Mutating a minibinder against a bacterial anti-sigma factor antagonist

The target was a bacterial anti-sigma factor antagonist.

Target sequence: MFTKEMKDDVTIIKINQDRLDAVVAPDLKTELLLSVDNGVTNVLIDLSAVNYADSSGLGALLFGLRQLKNLGGQLKLLGANNRVMSLIKIARLEKHLPNFEEKETALKSFHADV

Starting binder sequence: SVDDDFEIDFQEKLFNIDGAINQIADLMPELKDAINNGSSSPSDIISIIIKIILLPIEIVILLIQIPFVIKKYKREKREEKLRNQ

Structure prediction before any mutation:
């Protein structure tokens, strides 16, 4: 369901599912809680395989964002398509959930805000 | 910022409530199909029923949390204002 790796002090969680919905959202919340409990503060969610997201999926992203911000951390998106970004834009949350097209650019952004 | 933290927390509650409502709406026809197909095990049907019961409880918990989110915001805005005096 998820692929995890760590690069440059950023934990990258790739969602290997076509849909970020009510089936995936509880597992994503659990994964984010486990990461936070292990001391992770910078998370990049790779959505490049995801073609669709709904309210449950966005709720899981916001849950993770809130958990990380409570610890002074950051959550960012990688490869979210126009359909997913349209949902975020309609909700006016794009400033809180920045999306990057390139992994290297996203990784650099975690360290540029010192 | 105080305003950004409130926006994130408030929107998190709203999206999870909306997600739970939509999940209930999807589970009702799923339950009907599972009963009508006859090939679904009793444990599969029971699992769907448990979700239909637990999701309204989750919605109530989330709704109860919203006043606390608003109260926290008002307190933090007051403290921010006092620091700026």
């Amino acid at each position: 369901m998820f692929t995890k790796e760590m690069k440059d002090d950023v934990t990258i969680i790739k969602i290997n599912q076509d849909r970020l919905d009510a089936v995936v959202a509880p597992d994503l919340k659990t994964e984010l809680l486990l990461s936070v409990d292990n001391g992770v503060t910078n998370v990049l969610i790779d959505l490049s395989a995801v073609n669709y997201a709904d309210s449950s999926g966005l709720g899981a992203l916001l849950f993770g964002l809130r958990q990380l911000k409570n610890l002074g951390g950051q959550l960012k998106l990688l490869g979210a398509n126009n359909r997913v970004m349209s949902l975020i834009k309609i909700a006016r949350l794009e400033k809180h959930l920045p999306n990057f097209e390139e992994k290297e650019t996203a990784l650099k952004s975690f360290h540029a805000d010192v | 910022s105080v305003d950004d933290d409130f926006e994130i927390d408030f929107q998190e509650k709203l999206f999870n409530i909306d997600g739970a409502i939509n999940q209930i709406a999807d589970l009702m026809p799923e339950l009907k199909d599972a009963i009508n197909n006859g090939s679904s095990s009793p444990s599969d049907i029971i699992s769907i029923i448990i979700k239909i019961i637990l999701l309204p409880i989750e919605i109530v918990i989330l709704l109860i949390q919203i006043p606390f989110v608003i109260k926290k915001y008002k307190r933090e805005k007051r403290e921010e204002k006092l620091r700026n005096q």

Nothing here was measured; every structure and every effect on binding was predicted.

With D9E in place, predicted binding rose. In the binder's first helix, D9 had rested against target R66 and formed a salt bridge with it. The longer glutamate kept the contact but lost the bridge, so the contacts did not explain the gain. This mutant became the current lead.

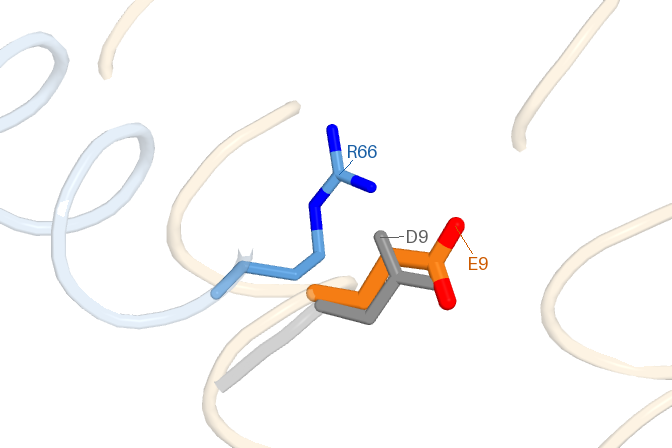
D9E beside target R66, with the old side chain in gray, the new one in orange and the target in blue. Dashes in these pictures mark polar contacts in a single prediction; a bond that most other predictions lack is treated as absent in the text.

My guess from the modelling was that Q11M/F15A/N16D/S47A strengthened binding. The nonpolar M11 reached target A91 as well as L93, and D16 turned a hydrogen bond with target K29 into a salt bridge, giving up a contact with target G59. F15 had touched target S55, L58, L62 and A91, whereas alanine kept only L58. Position 47, in the second helix, stayed off the interface. Better charge pairing and a closer fit may have helped, but no mutation was isolated. All four joined D9E in the current lead.

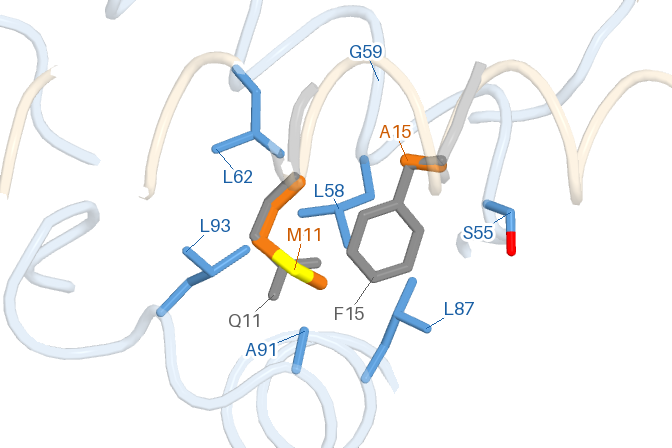
F15A and Q11M among target S55, L58, L62, A91 and L93.

Put simply, E12D made this binder stick far less tightly in the prediction. In the current lead, E12 lay against target L62 and F63 and formed a salt bridge with R66, but the mutant could not be placed reliably. Aspartate has the same charge and one less methylene, which suggested that reach mattered.

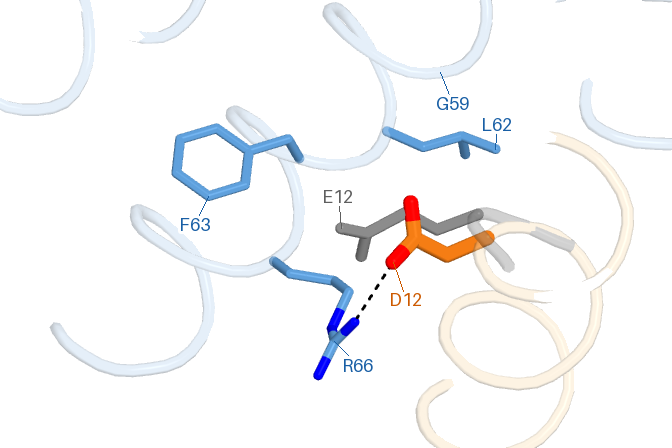
E12D near target G59, L62, F63 and R66.

D4I/D16Q/D18E appeared to impair predicted binding severely, leaving no trustworthy bound structure. It removed the acids that had paired with target K95 and K29, and lengthened the side chain that had hydrogen-bonded to target S55. Losing those charge pairs was a plausible cause, though the three effects could not be separated.

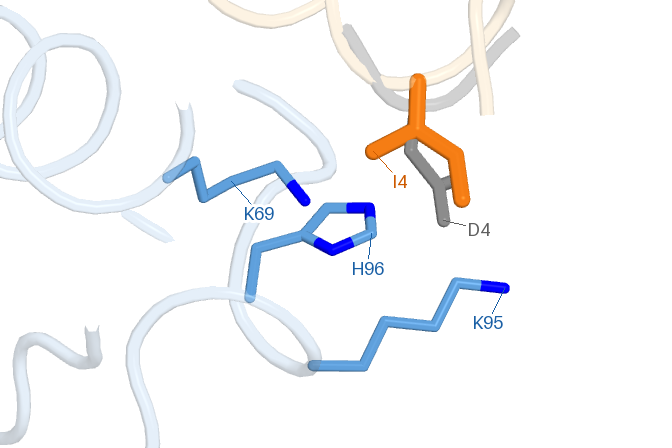
D4I near target K69, K95 and H96.

With I8L/E9V/E12H/G19A in place, computed binding fell steeply and the binder's position became uncertain. I8 had nestled among target L65, R66, K69 and H96, E9 and E12 had both met R66, and G19 had grazed target S55 and S56. Either reshaping the packing or removing the acids beside the arginine could have done the damage.

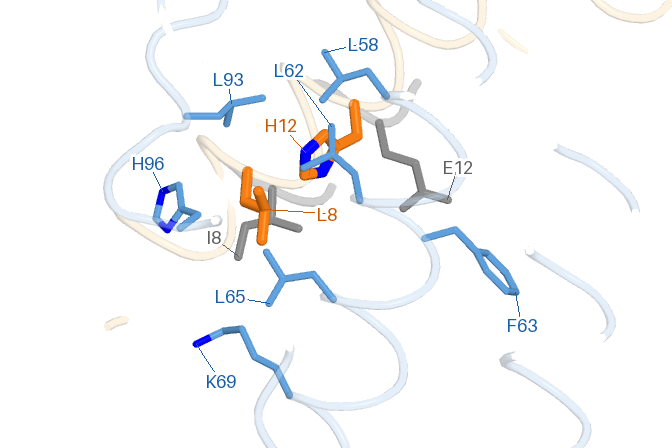
I8L and E12H laid onto the earlier design's pose, near target L62, F63, L65, K69 and H96.

My reading of the prediction was that K74I left binding about the same. Neither lysine nor isoleucine at this second-helix position made lasting contact with the target, so the added hydrophobic surface presumably had nothing to meet. The mutation was not kept.

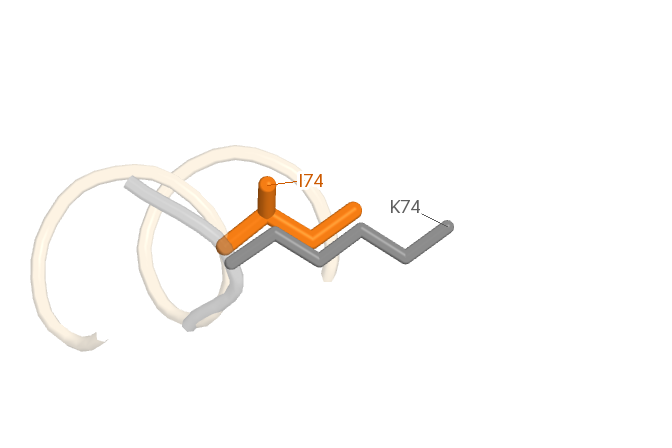
K74I, with no target residue close enough to draw.

Put simply, D5T/I8S/E9H/E12D made the modelled binder hold on much less tightly, with no dependable binding geometry. D5 had formed a salt bridge with target K69, which threonine cannot do, and serine offered little of I8's hydrophobic bulk. Both acids beside target R66 changed too. Since E12D alone had been very damaging, this said little about the other three.

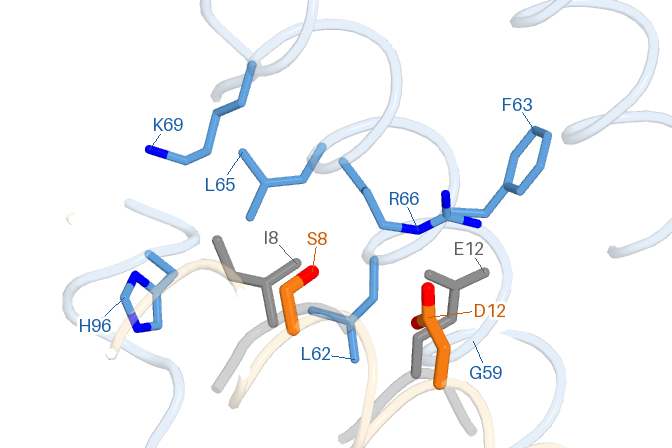
I8S and E12D laid onto the earlier design's pose, near target L62, F63, L65, R66 and H96.

M11A/E12Q/D18V appeared to impair binding in the model, though the complex still held together. A11 kept target L93 but lost A91, and V18 touched target S55 without the hydrogen bond. Q12 still lay against target L62 and F63, and met R66 through packing and a hydrogen bond instead of a salt bridge. Binder E9 picked up a bridge to that arginine, while binder K72 brought a positive charge close to it. Glutamine's length probably preserved the fit at position 12, but its share of the loss was unknown.

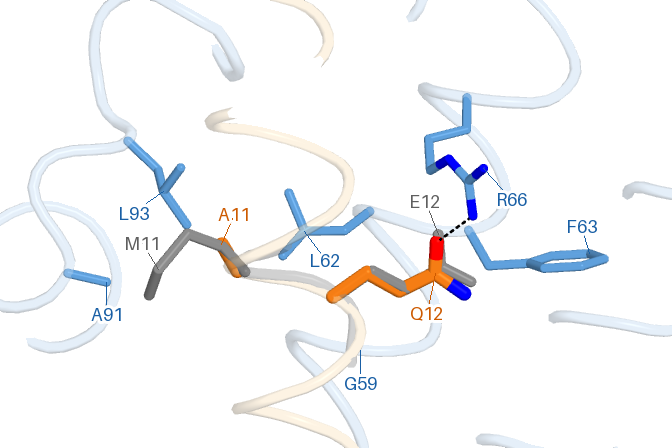
E12Q and M11A near target L62, F63, R66, A91 and L93.

With E9D/A15G/Q23K in place, expected binding dropped sharply, and no convincing complex emerged. The original side chains had touched target R66, L58 and A22, respectively. Aspartate at position 9 had been tolerated in the starting design, so I suspected the glycine, which removes the methyl group facing L58 and tends to loosen helices. It was not tested alone.

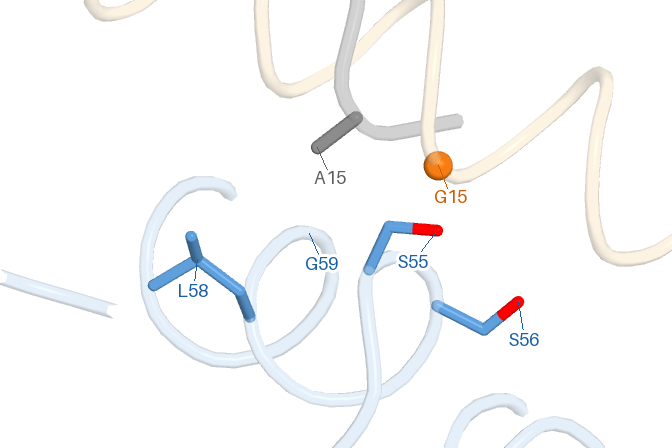
A15G near target S55, S56, L58 and G59.

My guess from the computed result was that E7K/D18V/Q23N/M28K weakened binding. E7 had hydrogen-bonded to target H96, whereas K7 lay against target R92 and L93 and bonded to the R92 backbone. V18 again lacked the hydrogen bond to target S55, N23 only brushed target A22, and position 28 stayed out of contact. Binder D4 also lost its bridge to target K95, and binder I8 its contact with H96, perhaps because the new lysine unsettled this basic patch.

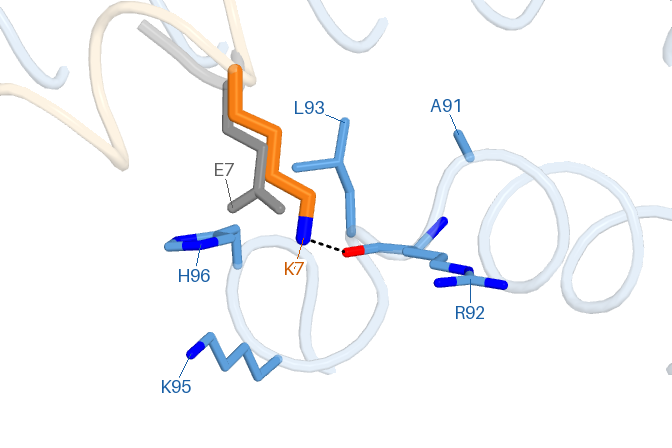
E7K near target R92, L93, K95 and H96.

Put simply, D5S/E7F/E12Q/G19N made the predicted grip far looser, and the binder found no clear seat. The acids that had engaged target K69, H96 and R66 were all gone, and a side chain was added next to target S55 and S56. An earlier mutant containing E12Q had stayed docked, so the other mutations probably contributed.

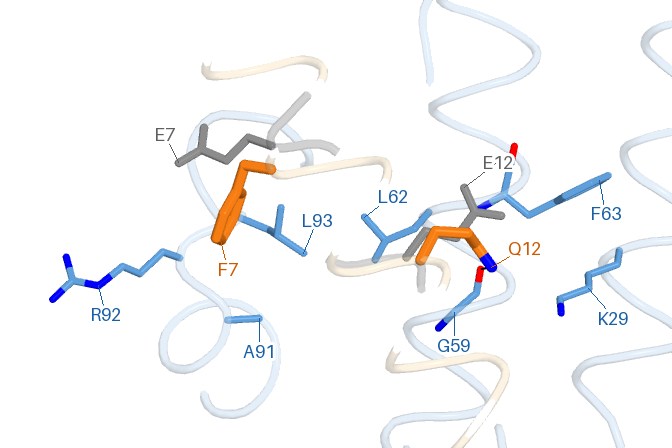
E12Q and E7F near target L62, F63, R92 and L93.

G19H appeared to impair modelled binding badly. Glycine had made only glancing contact with target S55 and S56, yet with histidine the model could not settle on an interface. The likely reason was that the helix passed too close to these serines to accommodate a bulky ring.

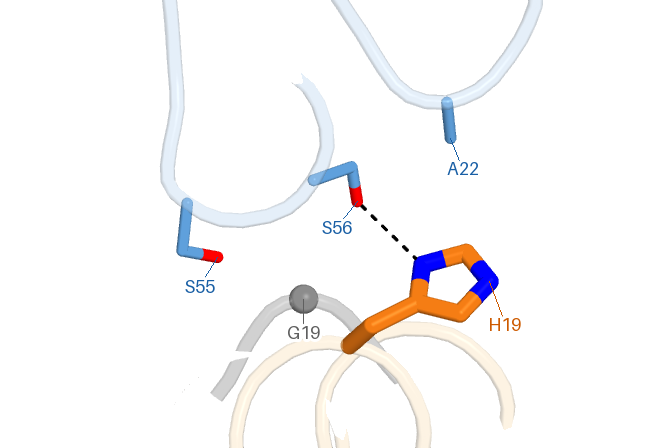
G19H near target A22, S55 and S56.

With Q23Y/S41T/P42K in place, predicted binding rose. Q23 had touched only A22 in a target loop, while tyrosine covered both A22 and V23, a nonpolar patch suited to an aromatic ring. Binder positions 41, in a loop, and 42, in the second helix, had no lasting target contact before or after, and M11 slipped off target A91. Tyrosine was the most visible explanation, but an effect of the other two on the fold remained possible. All three entered the current lead.

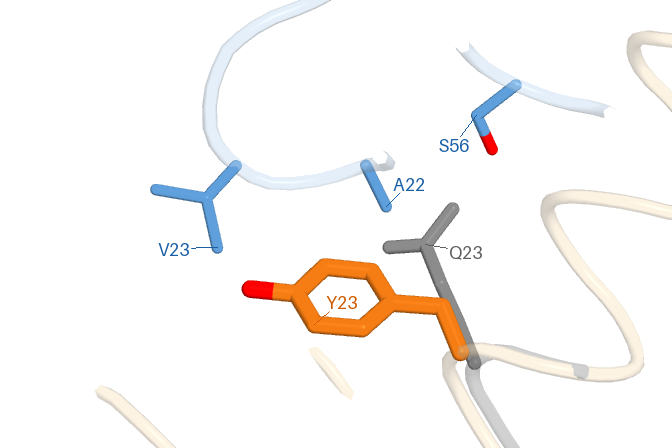
Q23Y near target A22, V23 and S56.

My guess, going by the model, was that A15I greatly weakened binding. Alanine had sat against target L58, and isoleucine gave no reliable bound arrangement. Size alone was an incomplete explanation, because the starting design had accommodated phenylalanine here. Isoleucine branches right next to the backbone, which may have been harder to fit, at least in this version of the interface.

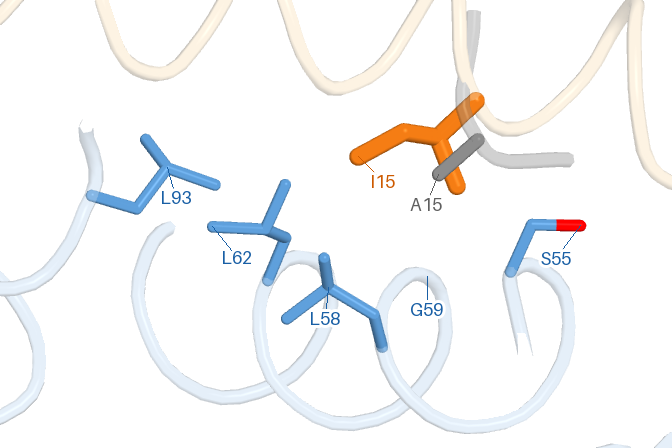
A15I among target S55, L58, G59, L62 and L93.

Put simply, D4H/E9Y/E12L made the binder stick far less tightly in the calculation, with its placement unresolved. D4 and E12 had supplied salt bridges to target K95 and R66, and E9 had leaned on R66. Stripping three acids from a helix facing basic residues probably spoiled the charge match.

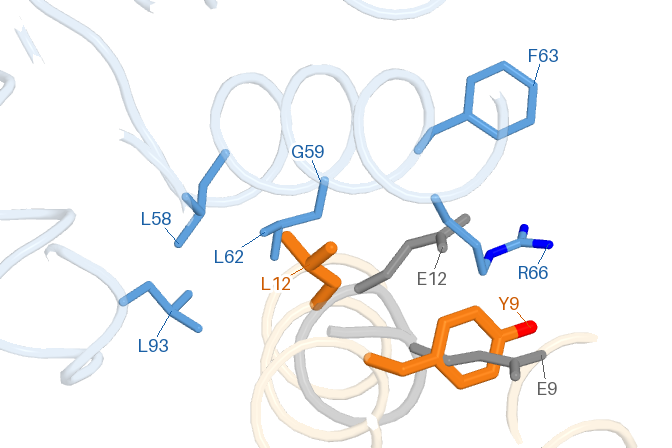
E12L and E9Y laid onto the earlier design's pose, near target L62, F63 and R66.

D5Q/I8V/D16Y appeared to impair computed binding heavily, and the resulting complex was too uncertain to read. The acidic partners of target K69 and K29 were removed, and the side chain tucked against target L65 and H96 was shortened. Any of these could have mattered.

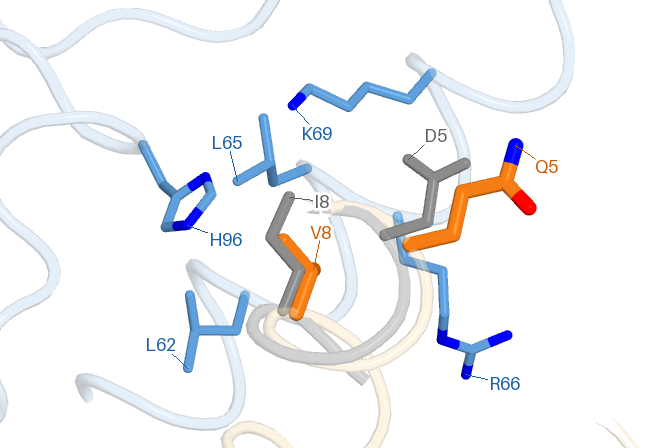
I8V and D5Q near target L65, R66, K69 and H96.

With E12L in place, predicted binding fell a long way, and the binder had no well-defined position. Leucine might have suited target L62 and F63, but it could offer R66 neither a charge nor a hydrogen bond. I inferred that hydrophobic contact alone was not enough here.

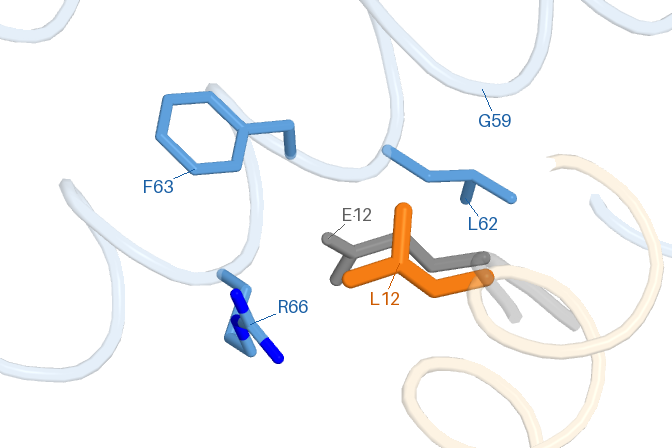
E12L near target G59, L62, F63 and R66.

My reading of the model was that E12D, now made in the lead carrying Y23, again weakened binding drastically. Glutamate had spanned target L62, F63 and R66, and the shorter acid yielded no credible complex. The gains elsewhere evidently could not make up for it.

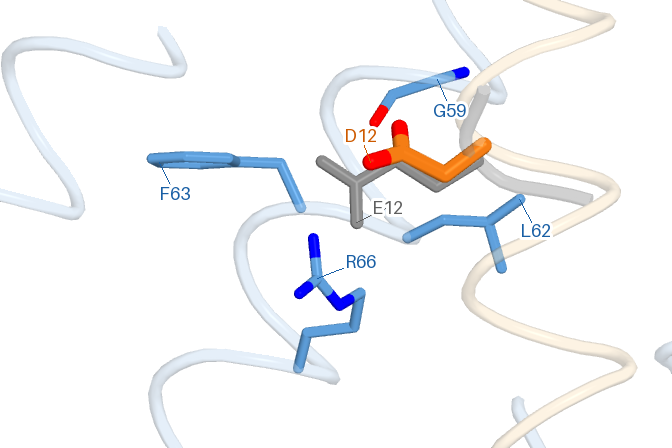
E12D beside target G59, L62, F63 and R66.

The best design overall was the lead carrying D9E/Q11M/F15A/N16D/Q23Y/S41T/P42K/S47A. It was predicted to bind far better than the starting design, with a confidently modelled interface.

Final binder sequence: SVDDDFEIEFMEKLADIDGAINYIADLMPELKDAINNGSSTKSDIIAIIIKIILLPIEIVILLIQIPFVIKKYKREKREEKLRNQ

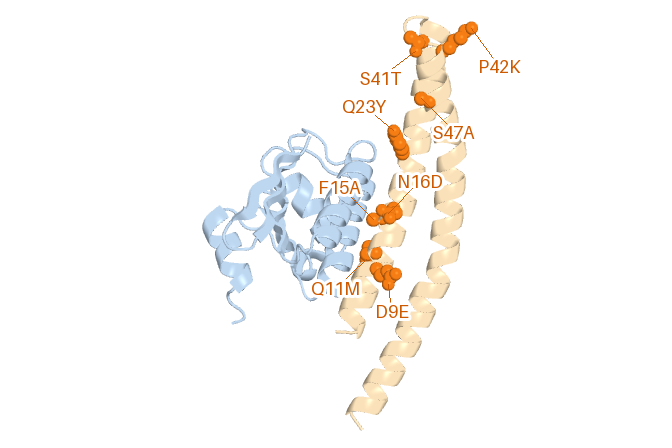
The final complex, with the target in pale blue, the binder in pale orange and the side chains that differ from the start as orange spheres.

The predictions favored a binder whose first helix carried the interface, setting acids against the target's basic residues and nonpolar groups against its leucines. Glutamate at binder position 12 had the clearest support, apparently combining the length to lie along target L62 and F63 with a charge for R66. Aspartates at positions 4, 5 and 16 paired with target K95, K69 and K29, E7 engaged target K95 and H96, and D18 hydrogen-bonded to target S55, although these were only ever changed in combination.

For packing, the favored design placed I8 against target L65 and H96, M11 on target L93, a small alanine at position 15 against target L58, and an aromatic Y23 over target A22 and V23, while keeping glycine at position 19. The predictions argued against shortening E12 or making it nonpolar, against isoleucine at position 15 and bulk at position 19, and, less directly, against removing several of the interface acids at once.